Mutating an antibody against the FAD assembly factor SdhE

The target was the FAD assembly factor SdhE from Pseudomonadota.

Target sequence: MRELDVLLERYLAGSYQFASSQDKAAFEQILALQDPELARYLLAGHEPTDPAIASVVAQISPRPSVR

Starting antibody Fv, numbered sequentially along each chain: VH: QVQLVQSGAEVKKPGASVKVSCKASGYTFTYYAMNWVRQAPGQGLEWMGNIRPQDGRTNYNEKFKNRVTMTRDTSTSTVYMELSSLRSEDTAVYYCARSSYLSPAYWGQGTLVTVSS VL: DIVMTQSPDSLAVSLGERATINCKSSQSLLNSFLNKNLLTWYQQKPGQPPKLLIYWASTRASGVPDRFSGSGSGTDFTLTISSLQAEDVAVYYCQNFESFPYTFGGGTKVEIK

Predicted starting complex, target first:
């Protein structure tokens, strides 16, 4: 899914080099997710139950505060 | 059409400081890290550090510790590299380079800084 | 600091022949989180900034001709130009992108014999 690839590349190019070991490990877990679940978190705004994953998801796809 | 346009060549005396600018266009400035790399005449490449434009966090090569400062201005999409206490061995072309896939993929034209007494 | 050692310092190759450039790192460049070797190759022609050729040891950047290939893992890496062309005369650099500082190799100058 091209939209997901853009978001993941953007994180690698912009934030990964500044990430903690905890965030890098969470990003590895995010890369292992199937596209439908990834799209739920990165595009549809569903919050992951694991706080470590949720923190990195918020960095990859920050949500507008208005809703 | 990512473009990185750097400030012009500078001539400095030993002990002075220099501040080189790199203006970015063609992409969302805050999404991508910016690297600074220098090259002395006839020599190889040397990574100086990088900056995350979103929040201004930096990683510096220890070799330049206490002499280098990298900053950005998000309103003008510009990163800056300032090198202080200049020496003749700091004579080099200074490049900014934007990351893609954990690699500097887009490079500015370079800025020659000459340090001579 | 990870030391990046390139060999040879220079080489002369006849048009159409194979050029082989080696790069050794003092530590493994395998990133365990990404399962990728974070080793980058650049081409630099006189008066120009470096141009990205290969990232992650073996992935060719967009627009780079098929005659350029990268291989290796861990600490030993190779850039190969399978059939040298006149426009390939340049200095080639490897760079560590696994850990700070992101050190470069010393460069390898490629010339036509």
């Amino acid at each position: 899914m091209r939209e997901l690839d853009v978001l993941l590349e953007r994180y690698l190019a912009g934030s990964y080099q500044f990430a903690s070991s905890q965030d890098k490990a969470a990003f590895e877990q995010i890369l292992a997710l199937q596209d439908p679940e990834l799209a739920r978190y990165l595009l549809a705004g569903h919050e992951p139950t694991d706080p470590a994953i949720a923190s990195v998801v918020a960095q990859i796809s920050p949500r507008p505060s208005v809703r | 059409q990512v473009q990185l346009v750097q400030s012009g060549a500078e001539v400095k005396k030993p002990g002075a400081s220099v501040k080189v600018s790199c203006k970015a266009s063609g992409y969302t400035f805050t999404y991508y890290a910016m690297n600074w790399v220098r090259q002395a005449p006839g020599q190889g490449l040397e990574w100086m550090g990088n900056i995350r434009p979103q929040d201004g966090r930096t990683n510096y090569n220890e070799k330049f510790k206490n002499r280098v400062t990298m900053t950005r201005d998000t309103s003008t999409s510009t990163v800056y590299m300032e090198l202080s206490s200049l020496r003749s061995e700091d004579t080099a072309v200074y490049y900014c380079a934007r990351s893609s896939y954990l690699s500097p993929a887009y490079w500015g034209q370079g800025t020659l800084v000459t340090v001579s007494s | 600091d990870i030391v990046m050692t390139q060999s040879p310092d220079s080489l002369a190759v006849s048009l159409g022949e194979r050029a082989t450039i080696n790069c050794k790192s003092s530590q493994s460049l395998l990133n365990s989180f990404l399962n990728k070797n974070l080793l980058t190759w650049y081409q630099q022609k006189p008066g120009q900034p470096p141009k990205l050729l290969i990232y992650w040891a073996s992935t060719r950047a967009s627009g780079v001709p098929d005659r350029f290939s990268g291989s290796g893992s861990g600490t030993d890496f190779t850039l190969t130009i399978s059939s040298l062309q006149a426009e390939d005369v340049a200095v080639y650099y490897c760079q560590n992108f696994e850990s700070f500082p992101y050190t470069f190799g010393g460069g390898t100058k490629v010339e036509i014999k």

Every structure and binding outcome described here was predicted by computation, not measured.

Round 1 introduced heavy-chain N59V/S99L, and predicted affinity fell far below that of the starting design. Asn59 in CDR-H2 had rested against target Phe18, and Ser99 in CDR-H3 against target Ala13. The mutant could not be placed reliably on the target, so there were no new contacts to interpret, and neither mutation could be singled out.

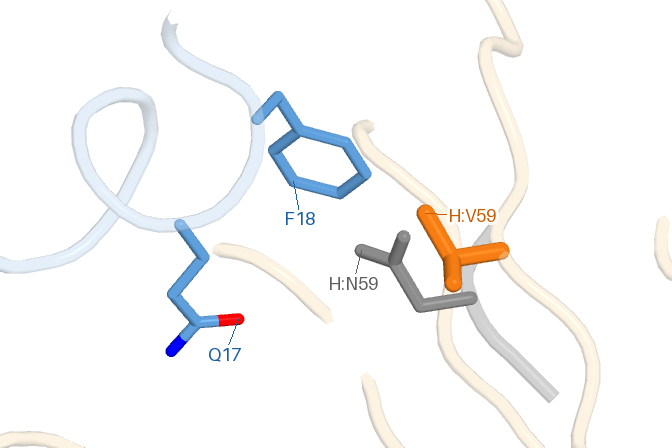
Heavy-chain N59V near target Gln17 and Phe18, with the old side chain gray, the new one orange and target residues blue. Only one of the repeated predictions is pictured each time, with dashes for its possible hydrogen bonds; only those that persist from model to model count as bonds in the text.

After heavy-chain Y32K in round 2, predicted affinity was essentially unchanged. Tyr32 in CDR-H1 had lain against target Arg10 and Ala13. Lysine kept the Ala13 contact and exchanged Arg10 for a salt bridge with target Glu9. The charge pair may have just compensated for the lost ring. The starting design stayed.

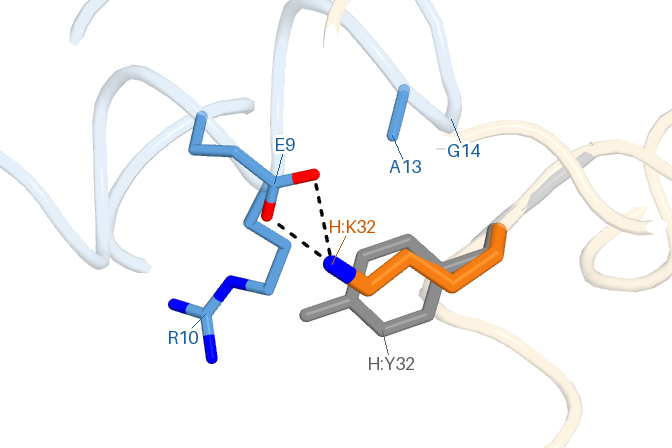
Heavy-chain Y32K with target Glu9, Arg10, Ala13 and Gly14.

In round 3, the heavy-chain Y31T variant was predicted to bind worse than the best design so far, and was dropped. Both tyrosine and threonine at this CDR-H1 position touched target Arg10. An aromatic ring offers arginine a broad face for stacking and cation-pi attraction, which a short threonine presumably could not replace.

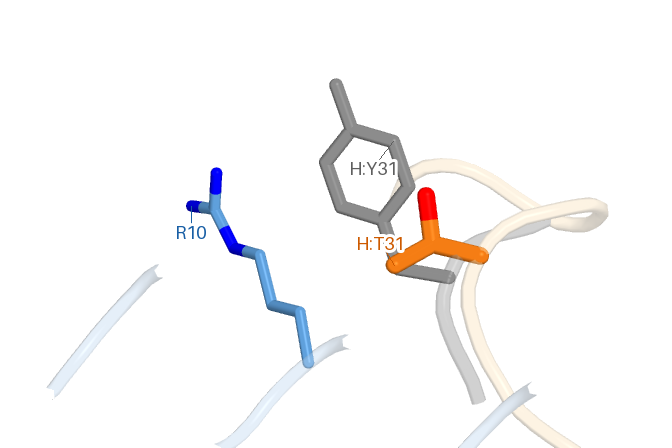
Heavy-chain Y31T beside target Arg10.

Round 4 brought heavy-chain Y101L, which was computed to be neutral for binding and was not kept. Tyr101 in CDR-H3 had touched target Glu9 and hydrogen-bonded to it through the backbone. Leucine retained only the packing, while heavy-chain Tyr32 lost target Arg10 and heavy-chain Ser99 lost target Ala13. These losses had little apparent cost, suggesting that the ring at 101 was dispensable.

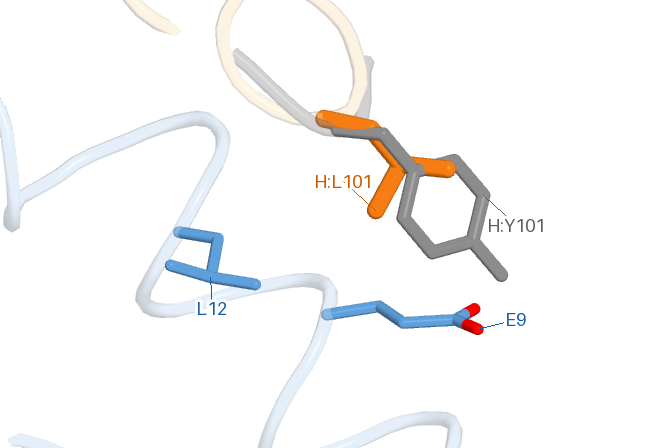
Heavy-chain Y101L with target Glu9 and Leu12.

The outcome of heavy-chain Y31L in round 5 was a loss of predicted affinity. Leucine still met target Arg10. Elsewhere, the backbone of heavy-chain Leu102 gained a hydrogen bond to target Gln17, and light-chain Phe33 reached target Glu28. As these gains did not rescue the variant, the likely lesson, as with threonine, was that Arg10 preferred the tyrosine ring. Tyr31 stayed.

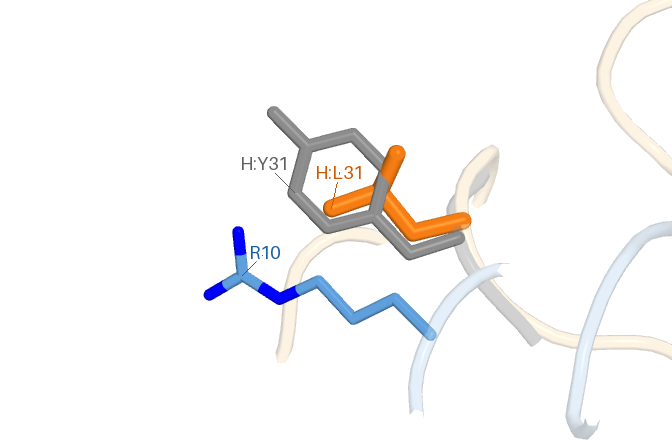
Heavy-chain Y31L beside target Arg10.

Light-chain F33H, in round 6, was predicted to enhance affinity. Phe33 in CDR-L1 had sat against Lys24 and Ala25 on a target helix. Histidine kept those contacts and added packing and a hydrogen bond with target Glu28. Its ring is flat like phenylalanine's but carries polar nitrogens, which plausibly suited this charged surface. This became the best design so far.

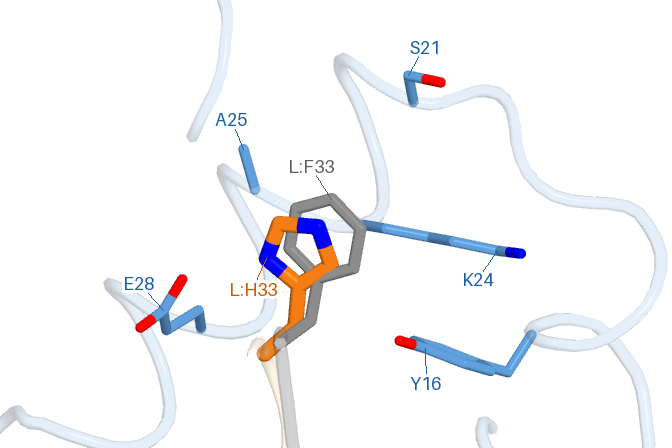
Light-chain F33H with target Tyr16, Ser21, Lys24, Ala25 and Glu28.

Round 7 tested heavy-chain N59L/S99I, and predicted affinity declined from the best design so far. Leu59 touched target Phe18 as asparagine had, but Ile99 only grazed target Ala13, and light-chain Phe100 lost contact with target Gln17. A branched side chain may have fitted poorly in the serine's place, although position 59 could also have contributed. Both mutations were discarded.

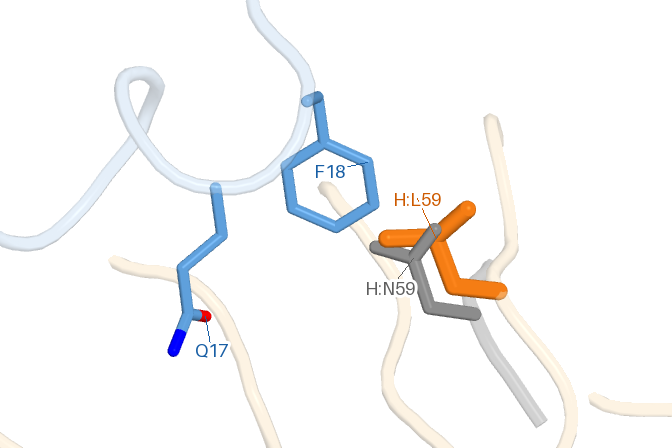
Heavy-chain N59L near target Gln17 and Phe18.

Modelled affinity after heavy-chain I51T in round 8 was about the same. This CDR-H2 residue made only glancing contact with target Phe18, whether isoleucine or threonine, so its polarity probably mattered little to the interface. Ile51 was retained.

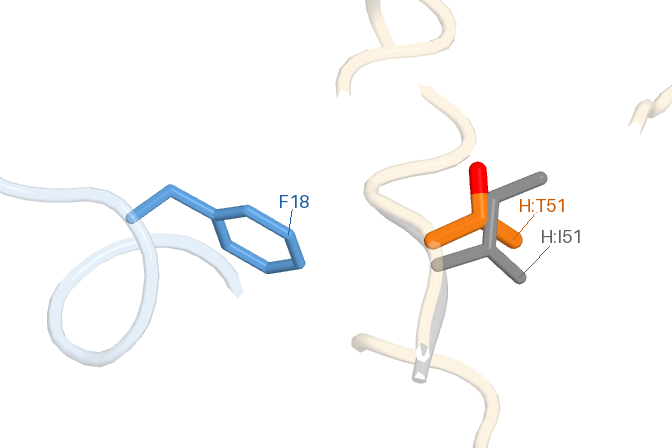
Heavy-chain I51T near target Phe18.

The round 9 variant, light-chain N31D/L34I, was predicted to be a better binder than the best design so far. In CDR-L1, Asp31 preserved the asparagine's hydrogen bond to target Tyr16 and also nestled against that residue. Ile34 kept the leucine's contacts with target Leu12, Tyr16 and Phe27 and extended to target Leu31. A carboxylate is a good hydrogen-bond acceptor, and isoleucine suits a hydrophobic patch, so either could have helped. Both were carried forward.

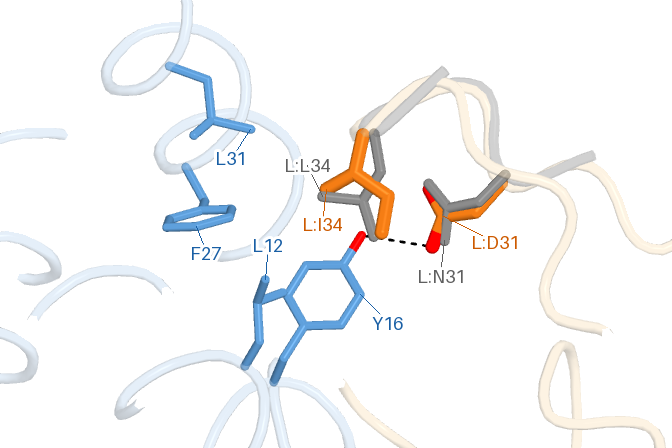
Light-chain N31D/L34I with target Leu12, Tyr16, Phe27 and Leu31.

Round 10 combined heavy-chain Q54I/P104L with light-chain I34L and was computed to be neutral for binding. Neither heavy-chain position touched the target consistently, before or after. Restoring light-chain Leu34 gave up target Leu31 but kept the rest of the hydrophobic patch. This hinted that the extra reach of isoleucine mattered little, though the other mutations could have masked an effect. None was adopted.

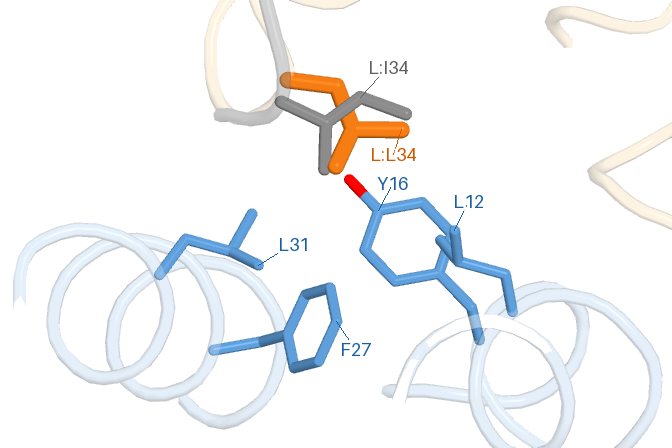
Light-chain I34L with target Leu12, Tyr16, Phe27 and Leu31.

In round 11, heavy-chain Y31W with light-chain D31V produced a large loss of predicted affinity. Heavy-chain Trp31 still lay against target Arg10, but light-chain Val31, whose side chain cannot hydrogen-bond, merely brushed target Tyr16. Light-chain His33 lost target Ala25 and light-chain Ile34 lost target Leu12, although heavy-chain Arg52 gained a hydrogen bond to target Ser15. A loosened CDR-L1 was a plausible cause, but the tryptophan could not be cleared. The pair was dropped.

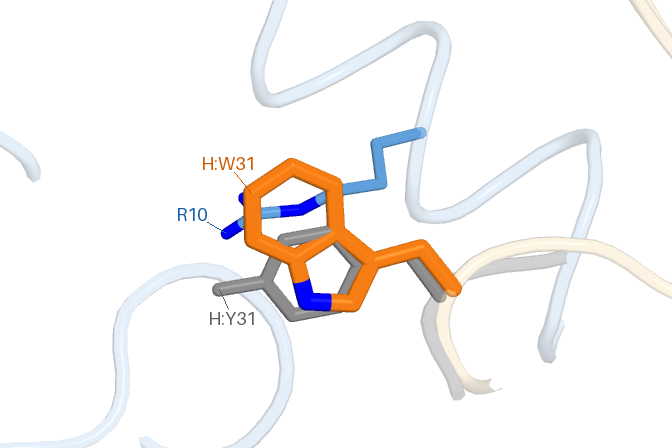
Heavy-chain Y31W beside target Arg10.

Round 12 joined heavy-chain Y101S/P104L to light-chain Y102N, and the set was predicted to enhance affinity. In CDR-L3, light-chain Tyr102 had leaned on target Gln17, whereas asparagine hydrogen-bonded to it, a natural pairing of amides. Heavy-chain Ser101 gave up the tyrosine's hydrogen bond and packing with target Glu9, only skimming that residue and target Leu12 and Ala13. Heavy-chain position 104 still had no lasting target contact. Heavy-chain Asn50 lost its hydrogen bond to Gln17, and heavy-chain Asn59 its contact with target Phe18. The new bond may have helped, but the contacts did not clearly explain the gain. All three mutations entered the best design so far.

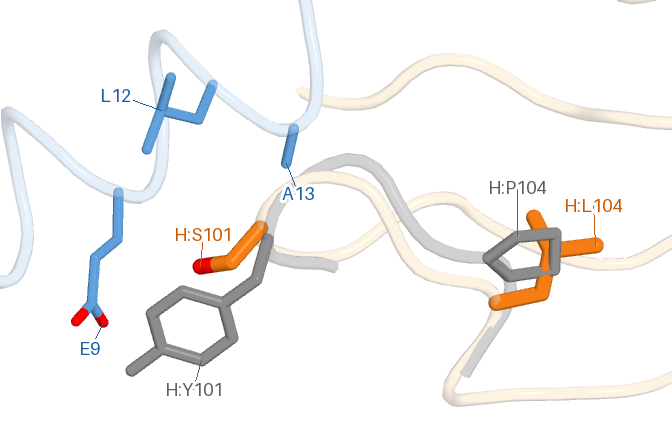
Heavy-chain Y101S/P104L with target Glu9, Leu12 and Ala13.

Round 13 made the reversion light-chain H33F, with no real departure in predicted affinity from the best design so far. Phenylalanine kept target Lys24 and Ala25 but lost the packing and hydrogen bond with target Glu28. The advantage of histidine in round 6 was therefore either modest or dependent on the surrounding sequence. His33 stayed.

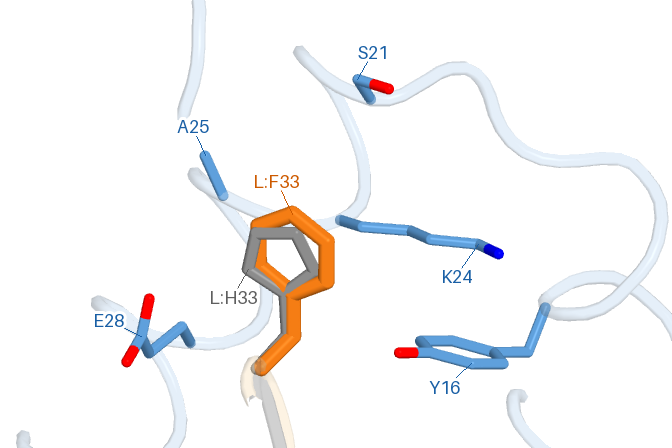
Light-chain H33F with target Tyr16, Ser21, Lys24, Ala25 and Glu28.

Predicted affinity was reduced after light-chain D31L/I34W in round 14. Light-chain Leu31 left target Tyr16, forfeiting the hydrogen bond, and touched target Glu28 instead. Trp34 kept target Leu12 and Leu31 but lost Tyr16 and Phe27. Light-chain His33 came away from target Lys24 and Ala25, while heavy-chain Asn50 regained its bond to target Gln17. The missing acceptor, the bulky indole or both may have displaced CDR-L1, and neither mutation was kept.

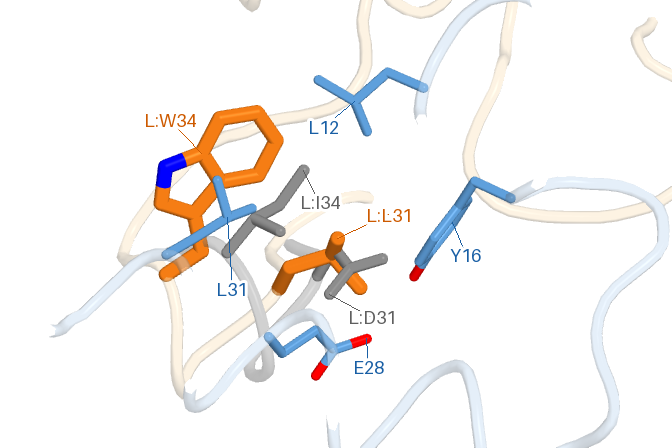
Light-chain D31L/I34W with target Leu12, Tyr16, Glu28 and Leu31, the old binder laid onto the new pose.

In round 15, the variant with heavy-chain R57K and light-chain F100L was predicted to bind about as well as the best design so far. Lys57 in CDR-H2 still touched target Phe18 but lacked the arginine's hydrogen bond to its backbone, and Leu100 in CDR-L3 weakened the contact with target Gln17. Meanwhile heavy-chain Asn50 recovered its bond to Gln17 and heavy-chain Asn59 its contact with Phe18, perhaps balancing the losses. The pair was not carried forward.

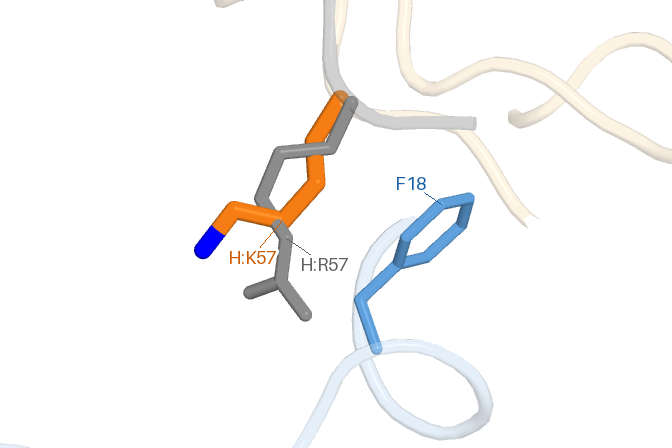
Heavy-chain R57K beside target Phe18.

Round 16 introduced heavy-chain S99W, which was computed to be strongly destabilizing for binding. Serine had touched target Ala13, and tryptophan reached target Gln17 as well. However, heavy-chain Leu102 lost its contact with Gln17, and light-chain Asn102 its hydrogen bond to it. The indole apparently crowded out better partners. This single mutation supported the suspicion from rounds 1 and 7 that position 99 had little room. Ser99 stayed.

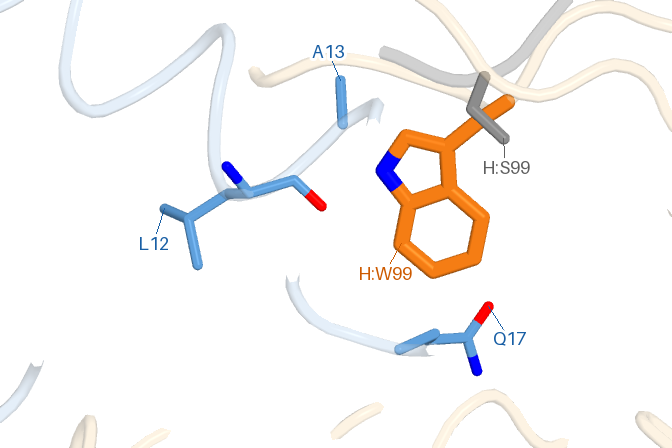
Heavy-chain S99W with target Leu12, Ala13 and Gln17.

The outcome of heavy-chain L102W in round 17 was a steep loss of predicted affinity. Tryptophan in this CDR-H3 position met the same target residues as leucine: Leu12, Tyr16 and Gln17. The damage appeared nearby, where heavy-chain Ala33 lost its backbone-to-backbone hydrogen bond with target Ala13, heavy-chain Ser99 lost Ala13, and heavy-chain Tyr32 lost target Arg10. The larger ring probably propped the heavy chain away from the helix. Leu102 was retained.

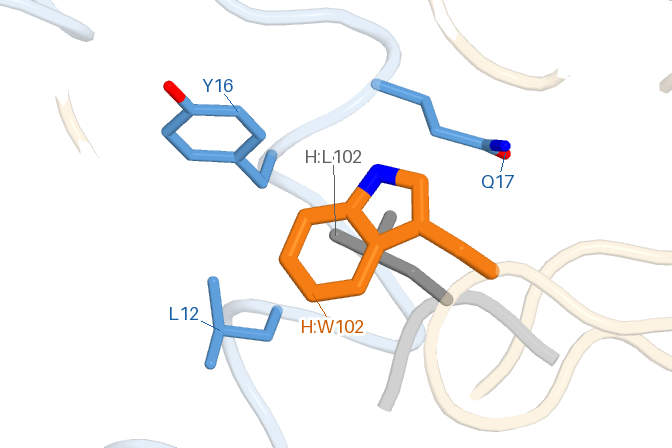
Heavy-chain L102W with target Leu12, Tyr16 and Gln17.

Heavy-chain Y32W/S101G/L102F, in round 18, was predicted to reduce affinity greatly. Trp32 kept target Ala13 but lost target Arg10, Gly101 was as marginal as serine, and Phe102 touched the leucine's partners. Heavy-chain Tyr31 gained a hydrogen bond to Arg10, but the heavy-chain Ala33 backbone bond and Ser99 contact with Ala13 disappeared again, and light-chain Ile34 lost target Leu31. The resemblance to round 17 suggested crowding at position 102, without excluding the other mutations. The set was discarded.

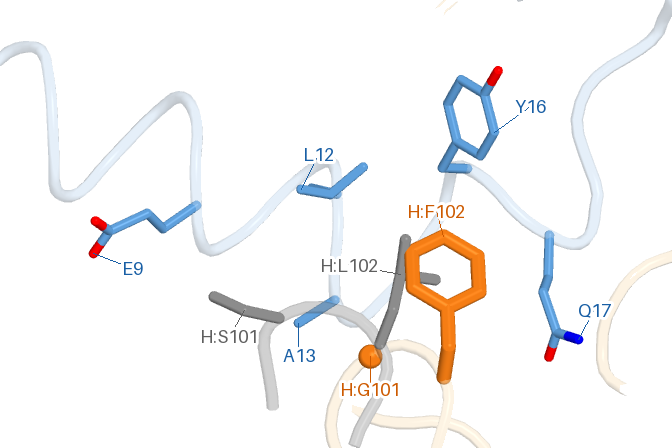
Heavy-chain S101G/L102F with target Glu9, Leu12, Ala13, Tyr16 and Gln17.

The best design overall came from round 12 and carried heavy-chain Y101S/P104L and light-chain N31D/F33H/L34I/Y102N. It was predicted to bind far better than the starting design, with a confidently modelled interface.

Final design: VH: QVQLVQSGAEVKKPGASVKVSCKASGYTFTYYAMNWVRQAPGQGLEWMGNIRPQDGRTNYNEKFKNRVTMTRDTSTSTVYMELSSLRSEDTAVYYCARSSSLSLAYWGQGTLVTVSS VL: DIVMTQSPDSLAVSLGERATINCKSSQSLLDSHINKNLLTWYQQKPGQPPKLLIYWASTRASGVPDRFSGSGSGTDFTLTISSLQAEDVAVYYCQNFESFPNTFGGGTKVEIK

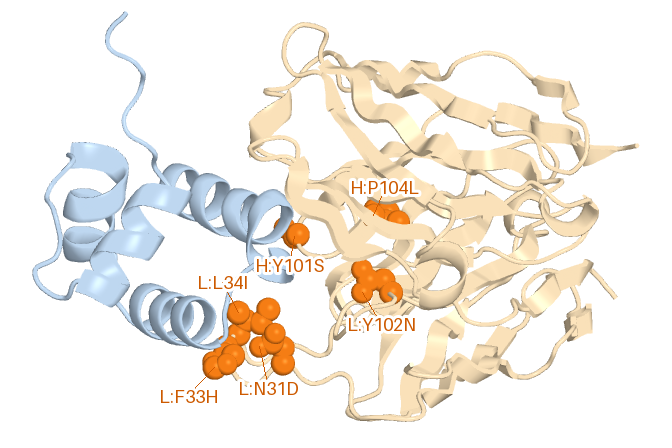
The whole final complex, with the target pale blue, the binder pale orange and side chains that differ from the start as orange spheres.

The predictions favored a close fit of the heavy chain against the target helix: tyrosine at heavy-chain 31 against target Arg10, a small serine at heavy-chain 99 beside target Ala13, and leucine at heavy-chain 102 against target Leu12, Tyr16 and Gln17. The best design also held the backbone bond from heavy-chain Ala33 to Ala13, and surrounded target Phe18 with heavy-chain Ala33, Asn50, Arg52 and Arg57. Heavy-chain 101 did not need a ring.

On the light chain, the predictions favored a hydrogen-bonding residue at 31 for target Tyr16, and isoleucine or leucine at 34 for the hydrophobic patch around target Leu12 and Phe27. Histidine or phenylalanine served at 33, with a possible edge for histidine near target Glu28. Asparagine at light-chain 102 offered target Gln17 a polar partner, though its benefit was never isolated.

The predictions argued against bulk at heavy-chain 99 or 102 and against threonine or leucine at heavy-chain 31. Less certainly, since these came with other mutations, they disfavored a hydrophobic residue at light-chain 31 and tryptophan at light-chain 34. Above all, they disfavored enlarging a side chain when it cost its neighbors their hold on the target.